Client: The target is a HotDog ACOT-type domain-containing protein from the PVC group, possibly just one domain of it. Its site mixes greasy side chains, charges and exposed backbone. How can a minibinder cover the grease while satisfying the polar groups?

The target: MKTYGHHIIVRQEHLNQYGYLFGGHVLSVIDGLAYIASVRTFPGRNFVTRAIEHAEFMAPARLGDLIEFQFGVERVGITSVVVRVKMFVRCGSCKGTGNLSFDGKIVMVCVDAEGCPVPVERRPAK

The starting binder: SLEASKKAKQIIAQMFDLFQALKAKGASSEEIKKTLSEAFRRFSSELNGYFSVMSFSGGRLRIEIFPRS

Modelled complex:
């Protein structure tokens, strides 16, 4: 299975009022990554987020931390895929991959223009 | 539905923010578990048609929210 990477730096505008990485921002990024993994696996298809099968959060992230996301399609159903997303946190000058901070499974459903589920694999009608 | 999916994501985001705040305050594992459980129970009571579970152990917050079949 293909695994993709994405990196961000924790910036002031992404912190909540208590100085921690805003959960809404994290989920927004993860939602986009799940979509990216889905369309790269099944080009020409459209996907919407149906559910978060589970989400595990372990550690906070602070200003200046380097965030690395590792993500990819873990499971393929008939009309859906499950994307596994892991988030690692380390200081910007530190060596290594950092500490696992988030691990989640996002269910993406392949849909037509009307929002109805359709198979992820396209089959010619002929 | 799409509205239920958006609400589920909002609940998870709120739970992460609460968890981070508690960790940064130095709250004990017992206080974190109690506070998260109370908040999740209140938030998840508004999710009709969804199966929802939360657990906290080993310093990890785990949430599962998905539609009932």
């Amino acid at each position: 299975m293909k695994t993709y990477g994405h990196h961000i730096i924790v910036r002031q505008e992404h912190l909540n009022q208590y100085g921690y990485l805003f959960g809404g921002h994290v989920l927004s990024v993860i939602d986009g990554l799940a979509y990216i993994a889905s369309v790269r696996t099944f080009p020409g298809r459209n996907f919407v987020t149906r559910a978060i099968e589970h989400a595990e959060f372990m550690a906070p992230a602070r200003l200046g931390d380097l965030i690395e996301f590792q993500f990819g399609v873990e499971r393929v159903g008939i009309t859906s895929v499950v994307v596994r997303v892991k988030m690692f946190v380390r200081c910007g000058s530190c060596k290594g991959t950092g500490n696992l901070s988030f691990d989640g499974k996002i269910v993406m459903v392949c849909v037509d223009a009307e929002g109805c589920p359709v198979p992820v694999e396209r089959r010619p009608a002929k | 539905s799409l509205e239920a999916s958006k609400k589920a994501k909002q609940i998870i985001a709120q739970m992460f923010d609460l968890f981070q705040a508690l960790k940064a305050k130095g709250a004990s594992s017992e206080e974190i578990k109690k506070t998260l459980s109370e908040a999740f129970r209140r938030f998840s009571s508004e999710l009709n048609g969804y199966f929802s579970v939360m657990s906290f152990s080993g310093g990890r917050l785990r949430i599962e929210i998905f539609p009932r079949s």

Consultant: This one lays its first helix over target Leu27, Ile52 and Phe57, while its second strand pairs with the target's backbone at Ala55 and Phe57. Every structure and outcome here is computed, and none is measured. Replacements are always in the binder, and each variant is compared with the running best.

Client: Binder Asp17 touches target Phe22 and hydrogen-bonds to the Gly23 backbone, while binder Arg62 only grazes the target. Do tryptophan in place of Asp17 and leucine in place of Arg62 improve predicted binding?

Consultant: No, they make it worse. The variant has no reliable modelled placement. Losing aspartate's hydrogen bond may matter, but the two replacements can't be separated.

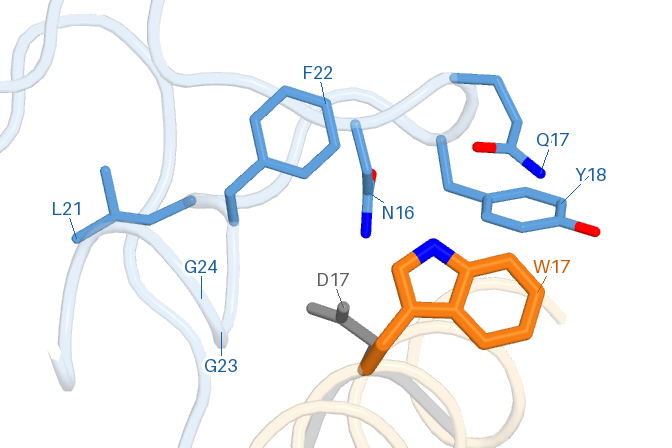
Tryptophan in place of Asp17 near target Phe22 and Gly23, with the old side chain gray, the new one orange and target residues blue. Only one of the repeated predictions is pictured each time, with dashes for its possible hydrogen bonds; the text follows the consensus of the predictions, so the two can differ.

Client: Binder Ala8 makes no lasting contact. What's the verdict on methionine in place of Ala8?

Consultant: Favourable: predicted binding improves, and this becomes the running best. Methionine lies against target Arg50, Ala51 and Ile52, its flexible, nonpolar chain apparently covering surface that alanine can't reach.

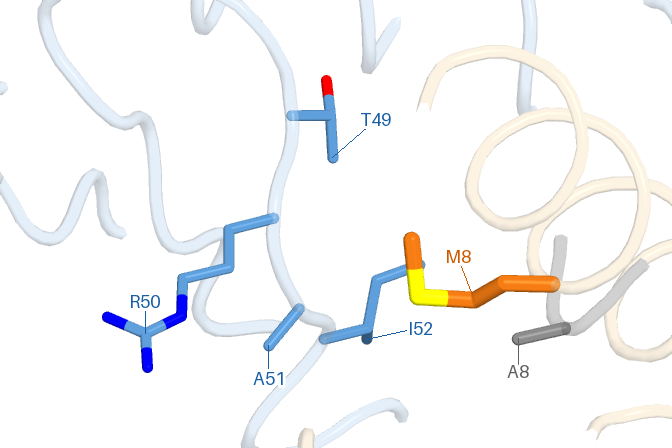
Methionine in place of Ala8, with target Arg50, Ala51 and Ile52.

Client: Binder Ile63 pairs backbones with target Ala55. Up, down, or flat: binding after methionine in place of Ile63?

Consultant: Flat in the prediction, so isoleucine stays. The pairing, which needs no particular side chain, persists, and an added contact with target Phe57 brings no evident gain.

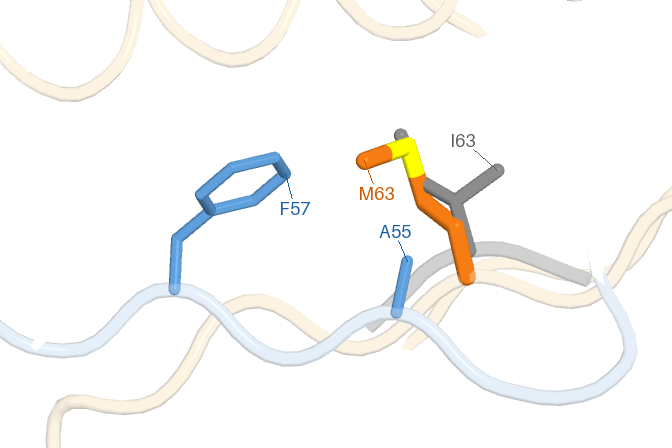
Methionine in place of Ile63, with target Ala55 and Phe57.

Client: Does binding survive tyrosine in place of Asp17 intact, given aspartate's bond to target Gly23?

Consultant: No, it's predicted to weaken. The ring rests on target Phe22, but the hydrogen bond goes, as do contacts from binder Ile12 and Gln20. A small acceptor for the target's backbone NH probably suits this spot better than aromatic bulk.

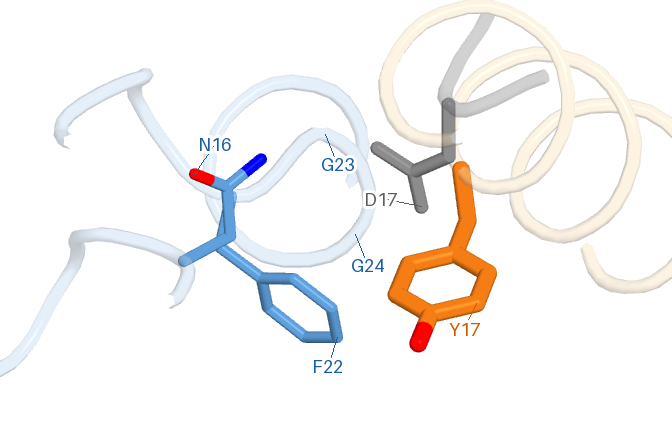
Tyrosine in place of Asp17, with target Phe22, Gly23 and Gly24.

Client: Binder Phe66 leans on target Glu53. Any binding benefit from isoleucine in place of Phe66?

Consultant: No predicted benefit, no harm, and it isn't kept. Isoleucine hardly reaches the target, suggesting that the ring's contact contributes little.

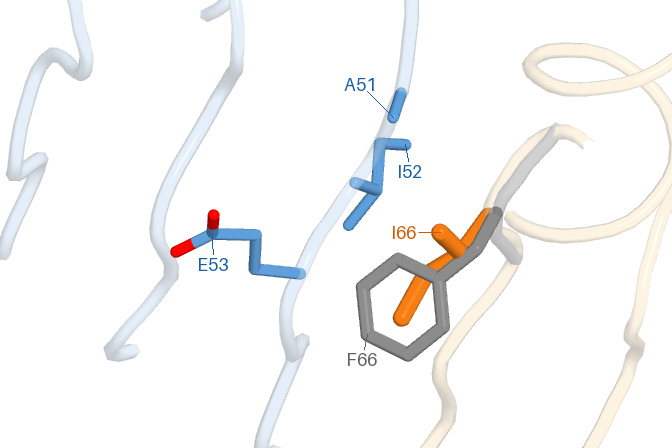
Isoleucine in place of Phe66, with target Ala51, Ile52 and Glu53.

Client: Binder Met8 spans target Arg50 to Ile52, and binder Ala21 touches target Tyr18. Do isoleucine in place of Met8 and tyrosine in place of Ala21 improve binding?

Consultant: No, the prediction is roughly neutral, and neither is kept. Isoleucine reaches only Ile52, while tyrosine still meets Tyr18. Binder Ala13 and Phe19 gain contacts, so losses and gains may cancel.

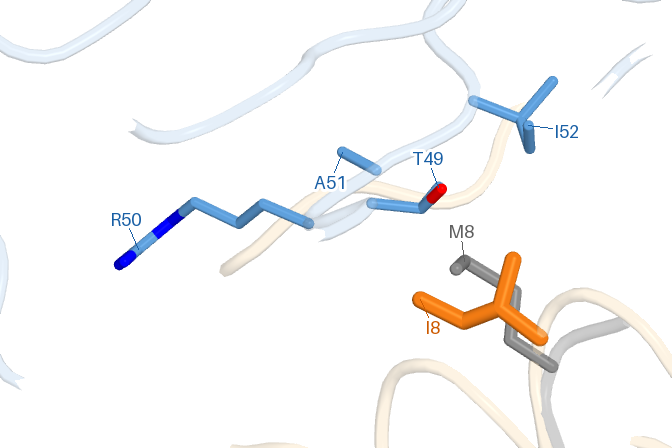
Isoleucine in place of Met8, with target Arg50, Ala51 and Ile52.

Client: In the running best, binder Arg62 lies against target His54 and Glu56. What's the verdict on tyrosine in place of Arg62?

Consultant: Neutral. Predicted binding's unchanged, so arginine stays. Tyrosine holds only His54, which suggests that the Glu56 contact is dispensable here.

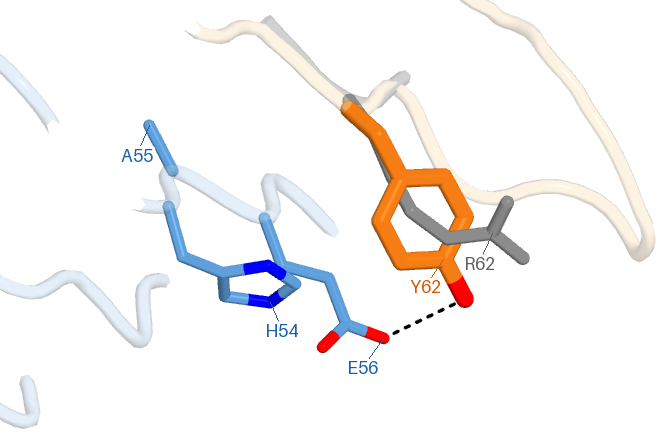
Tyrosine in place of Arg62, with target His54 and Glu56.

Client: Binder Met8 covers target Arg50 to Ile52, and binder Gln20 touches target Tyr20 and bonds to the Leu21 backbone. Up, down, or flat after phenylalanine in place of Met8 and lysine in place of Gln20?

Consultant: Far down, by prediction, with no dependable bound arrangement. A rigid ring might crowd the target's strand, or lysine's charge might suit the loop poorly, but neither cause is isolated.

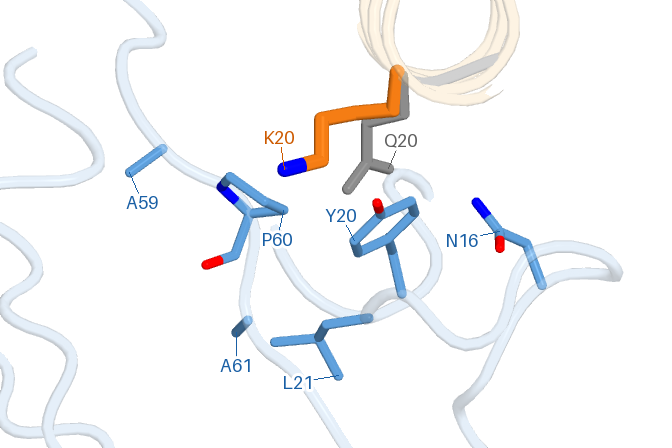
Lysine in place of Gln20, laid onto the earlier design's pose, with target Tyr20, Leu21 and Pro60.

Client: Binder Leu61 meets target Phe57 through both backbone and side chain. Does binding survive tyrosine in place of Leu61 intact?

Consultant: No, it weakens in the model. The backbone bond remains, but the side-chain packing disappears, along with binder Arg60's salt bridge to target Glu56. Despite new contacts along the binder's helix, the polar-tipped ring seems a poor fit.

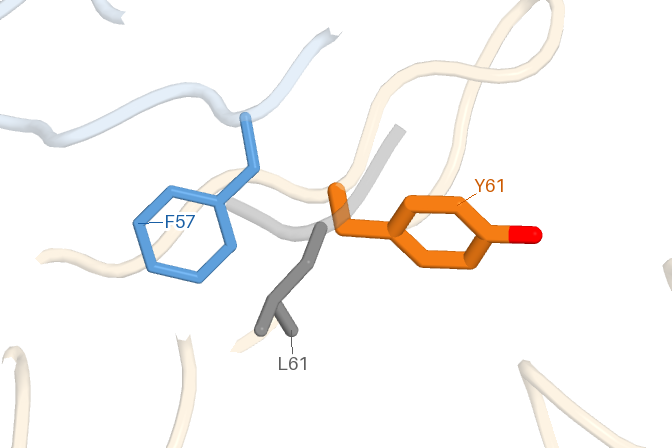
Tyrosine in place of Leu61, with target Phe57.

Client: Binder Ile12 touches target Leu27, Ile52 and Phe57, while binder Phe51 has no stable target contact. Any benefit from alanine in place of Ile12 and arginine in place of Phe51?

Consultant: Yes, a predicted benefit, and both enter the running best. Alanine keeps only Leu27, and arginine stays off the interface. Binder Lys9, Ala13 and Phe19 gain contacts with target Thr49, Leu27 and Met58, respectively. Less bulk may let the helix settle better, though either replacement could be responsible.

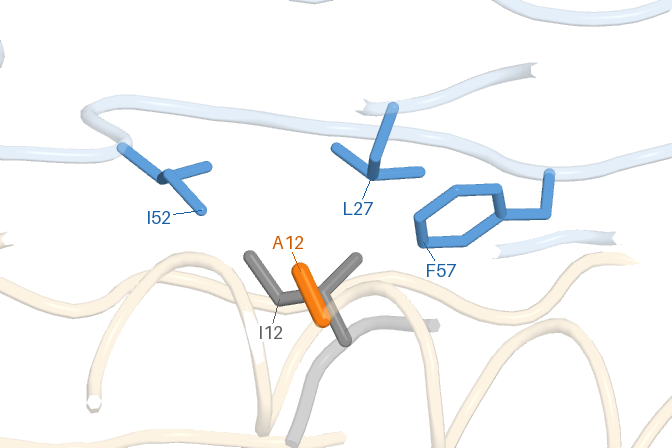
Alanine in place of Ile12, with target Leu27, Ile52 and Phe57.

Client: Binder Met8 now stretches from target Thr49 to Ile52. Does alanine in place of Met8 improve binding?

Consultant: No, it makes predicted binding worse. Alanine merely brushes Ile52, and binder Ala12 and Ala13 lose target Leu27. Methionine's reach apparently helps seat the helix.

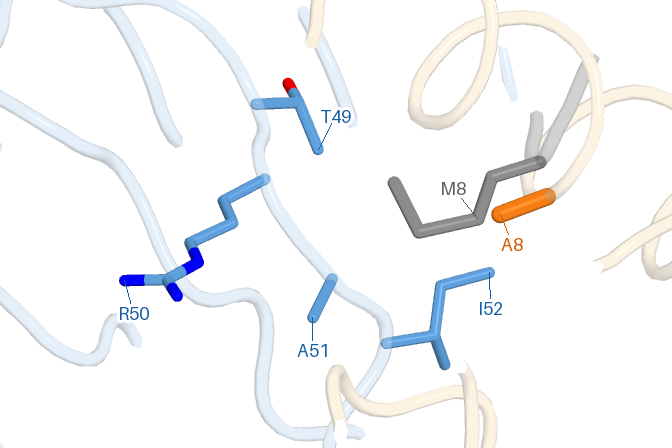
Alanine in place of Met8, with target Thr49 through Ile52.

Client: What's the verdict on arginine in place of Leu61, the backbone partner and packing neighbour of target Phe57?

Consultant: Strongly unfavourable, with much weaker predicted binding. Arginine touches Phe57 and bonds to its backbone, but the backbone-to-backbone pairing is gone. A charge in this greasy spot probably disturbs the strand.

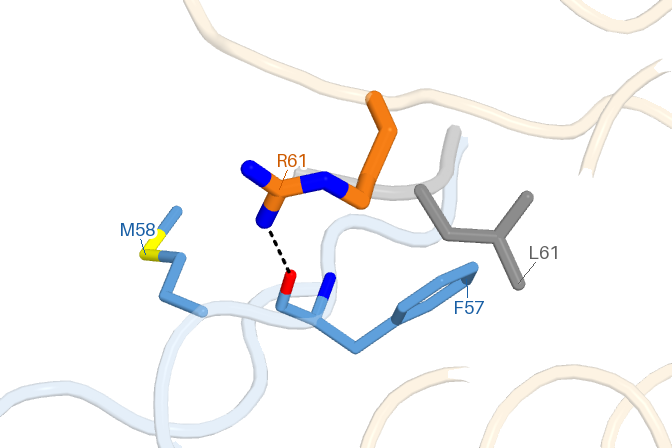
Arginine in place of Leu61, with target Phe57 and Met58.

Client: Binder Gln20 touches target Tyr20 and Pro60 and bonds to the Leu21 backbone. Up, down, or flat after serine in place of Gln20?

Consultant: Up in the prediction, giving a new running best. Serine bonds to the target's Gly23 backbone instead. Binder Asp17 adds a bond to target Gly24 and binder Phe16 reaches target Phe102, although some other helix contacts fade. A short polar side chain seems to allow a better fit against these glycines.

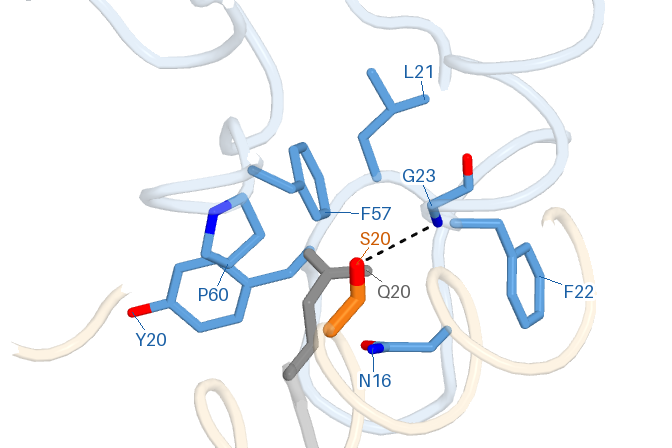
Serine in place of Gln20, with target Tyr20, Leu21, Gly23 and Pro60.

Client: Binder Glu64 rests against target Glu53. Does binding survive serine in place of Glu64 intact?

Consultant: Yes, intact as modelled, though the replacement isn't kept. Serine bonds to the target's His54 backbone, perhaps offsetting binder Phe66's lost contacts with target Ala51 and Glu53.

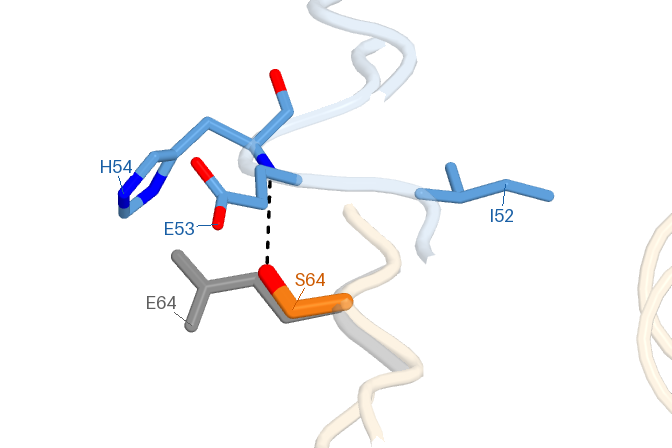
Serine in place of Glu64, with target Glu53 and His54.

Client: Binder Ser5 bonds to the backbone of target Thr49, and binder Ile63 to that of target Ala55. Any benefit from arginine in place of Ser5 and methionine in place of Ile63?

Consultant: No benefit and no harm are predicted, so neither is kept. Methionine preserves the pairing. Arginine trades the hydrogen bond for contact with target Val48, and binder Met8 loses some coverage, in what looks like an even exchange.

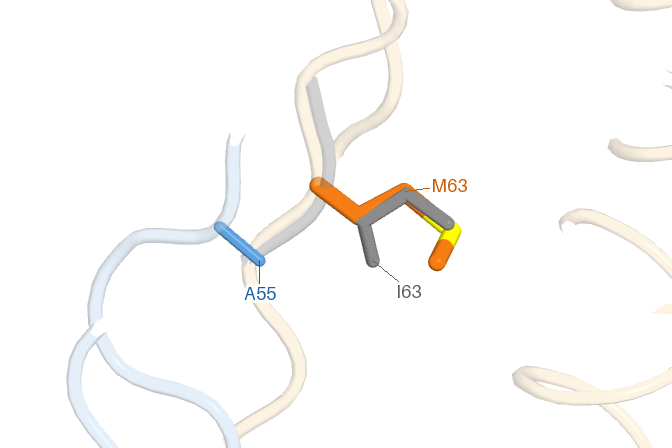
Methionine in place of Ile63, with target Ala55.

Client: Binder Ala12 now just skims target Leu27 and Ile52, and binder Gly59 skims target Phe57 and Met58. Do tryptophan in place of Ala12 and proline in place of Gly59 improve binding?

Consultant: No, they make predicted binding far worse. Tryptophan touches target Leu27, Ile52, Ala55 and Phe57, but binder Phe16 loses Leu27 and Phe102, and binder Asp17 loses its Gly24 bond. The ring may prop the helix away. Proline, still hardly in contact, could also strain the binder's loop.

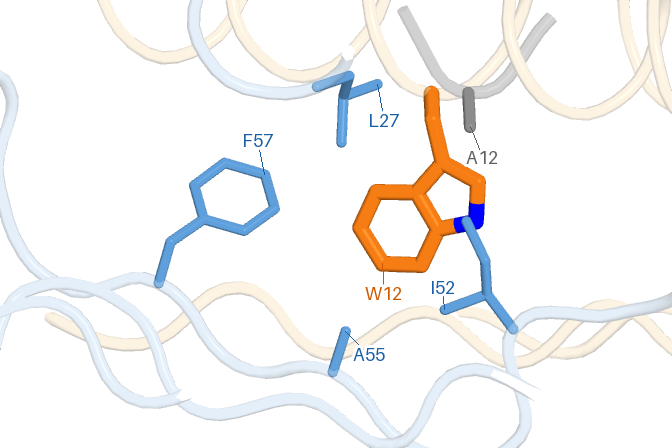
Tryptophan in place of Ala12, with target Leu27, Ile52, Ala55 and Phe57.

Client: Binder Lys9 forms a salt bridge with target Asp31 and touches Thr49. What's the verdict on glutamine in place of Lys9?

Consultant: Unfavourable, with weaker predicted binding. Neutral glutamine scarcely reaches Asp31, and binder Phe16 and Asp17 lose contacts too. The charge pair probably helps position the whole helix.

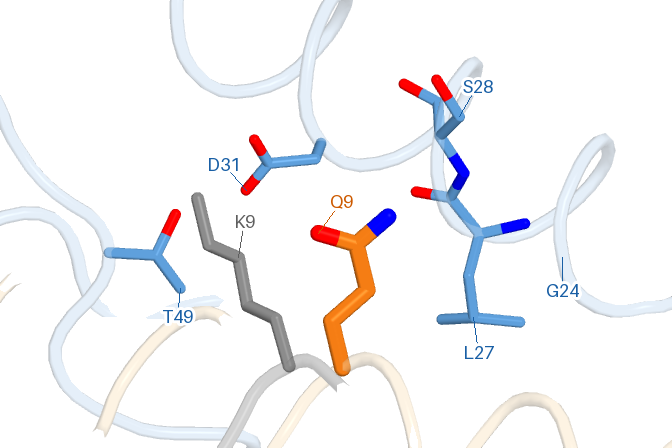
Glutamine in place of Lys9, with target Leu27, Asp31 and Thr49.

Client: Binder Leu61 now holds target Phe57 only by the backbone, and binder Phe66 touches target Ala51 and Glu53. Up, down, or flat after methionine in place of Leu61 and arginine in place of Phe66?

Consultant: Up, as predicted, and both join the running best. Methionine keeps the pairing and restores packing against Phe57, while arginine makes only glancing contact. A flexible, nonpolar chain plausibly fits where tyrosine and arginine struggle, but the credit can't be assigned to it alone.

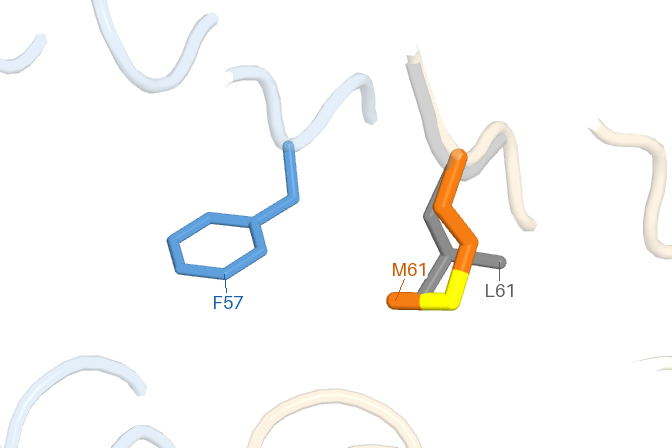
Methionine in place of Leu61, with target Phe57.

Client: Binder Phe19 touches target Phe57 and Met58, and binder Ile65 pairs backbones with target Ile52. Does binding survive tyrosine in place of Phe19 and phenylalanine in place of Ile65 intact?

Consultant: No, it's expected to weaken. Tyrosine keeps both contacts and adds a bond to the Met58 backbone. Phenylalanine touches Ile52, but the pairing there is lost, which may outweigh the new bond. Neither effect is isolated.

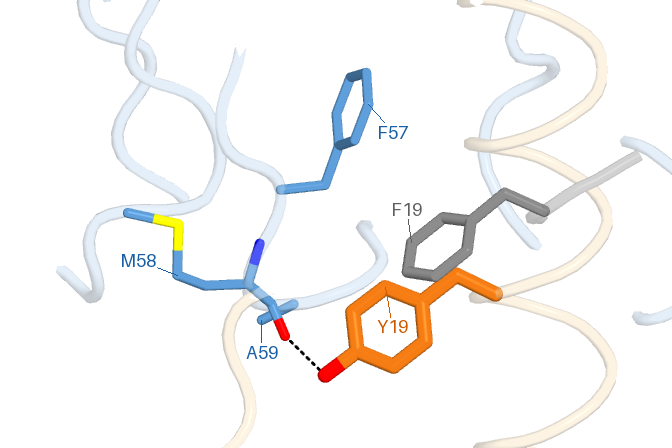
Tyrosine in place of Phe19, with target Phe57, Met58 and Ala59.

Client: Which design is best overall?

Consultant: The one carrying Met8, Ala12, Ser20, Arg51, Met61 and Arg66. Its predicted binding is far better than the starting binder's, and its interface is modelled with confidence.

Its sequence: SLEASKKMKQIAAQMFDLFSALKAKGASSEEIKKTLSEAFRRFSSELNGYRSVMSFSGGRMRIEIRPRS

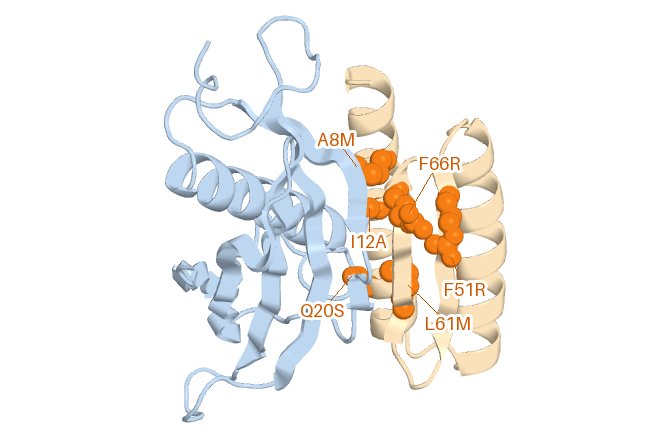
The whole final complex, with the target pale blue, the binder pale orange and side chains that differ from the start as orange spheres.

Client: So what does this target want?

Consultant: The predictions favor a closely seated helix beside a paired strand. On the binder's helix, that means a long, flexible, nonpolar residue at 8 for target Thr49 to Ile52, a positive charge at 9 for Asp31, and small polar residues at 17 and 20 near Gly23 and Gly24. Binder Phe16 and Phe19 cover the greasy patch around target Phe57, and position 12 probably does best small.

On the binder's strand, they favor backbone bonds from 61, 63 and 65 to target Phe57, Ala55 and Ile52, with a pliable, nonpolar side chain at 61. Positions 62, 64 and 66 appear tolerant. They disfavor rings at 17, tyrosine or arginine at 61, losing the charge at 9, and probably any bulk that gains contacts at the expense of the helix's seating or the strand's pairing.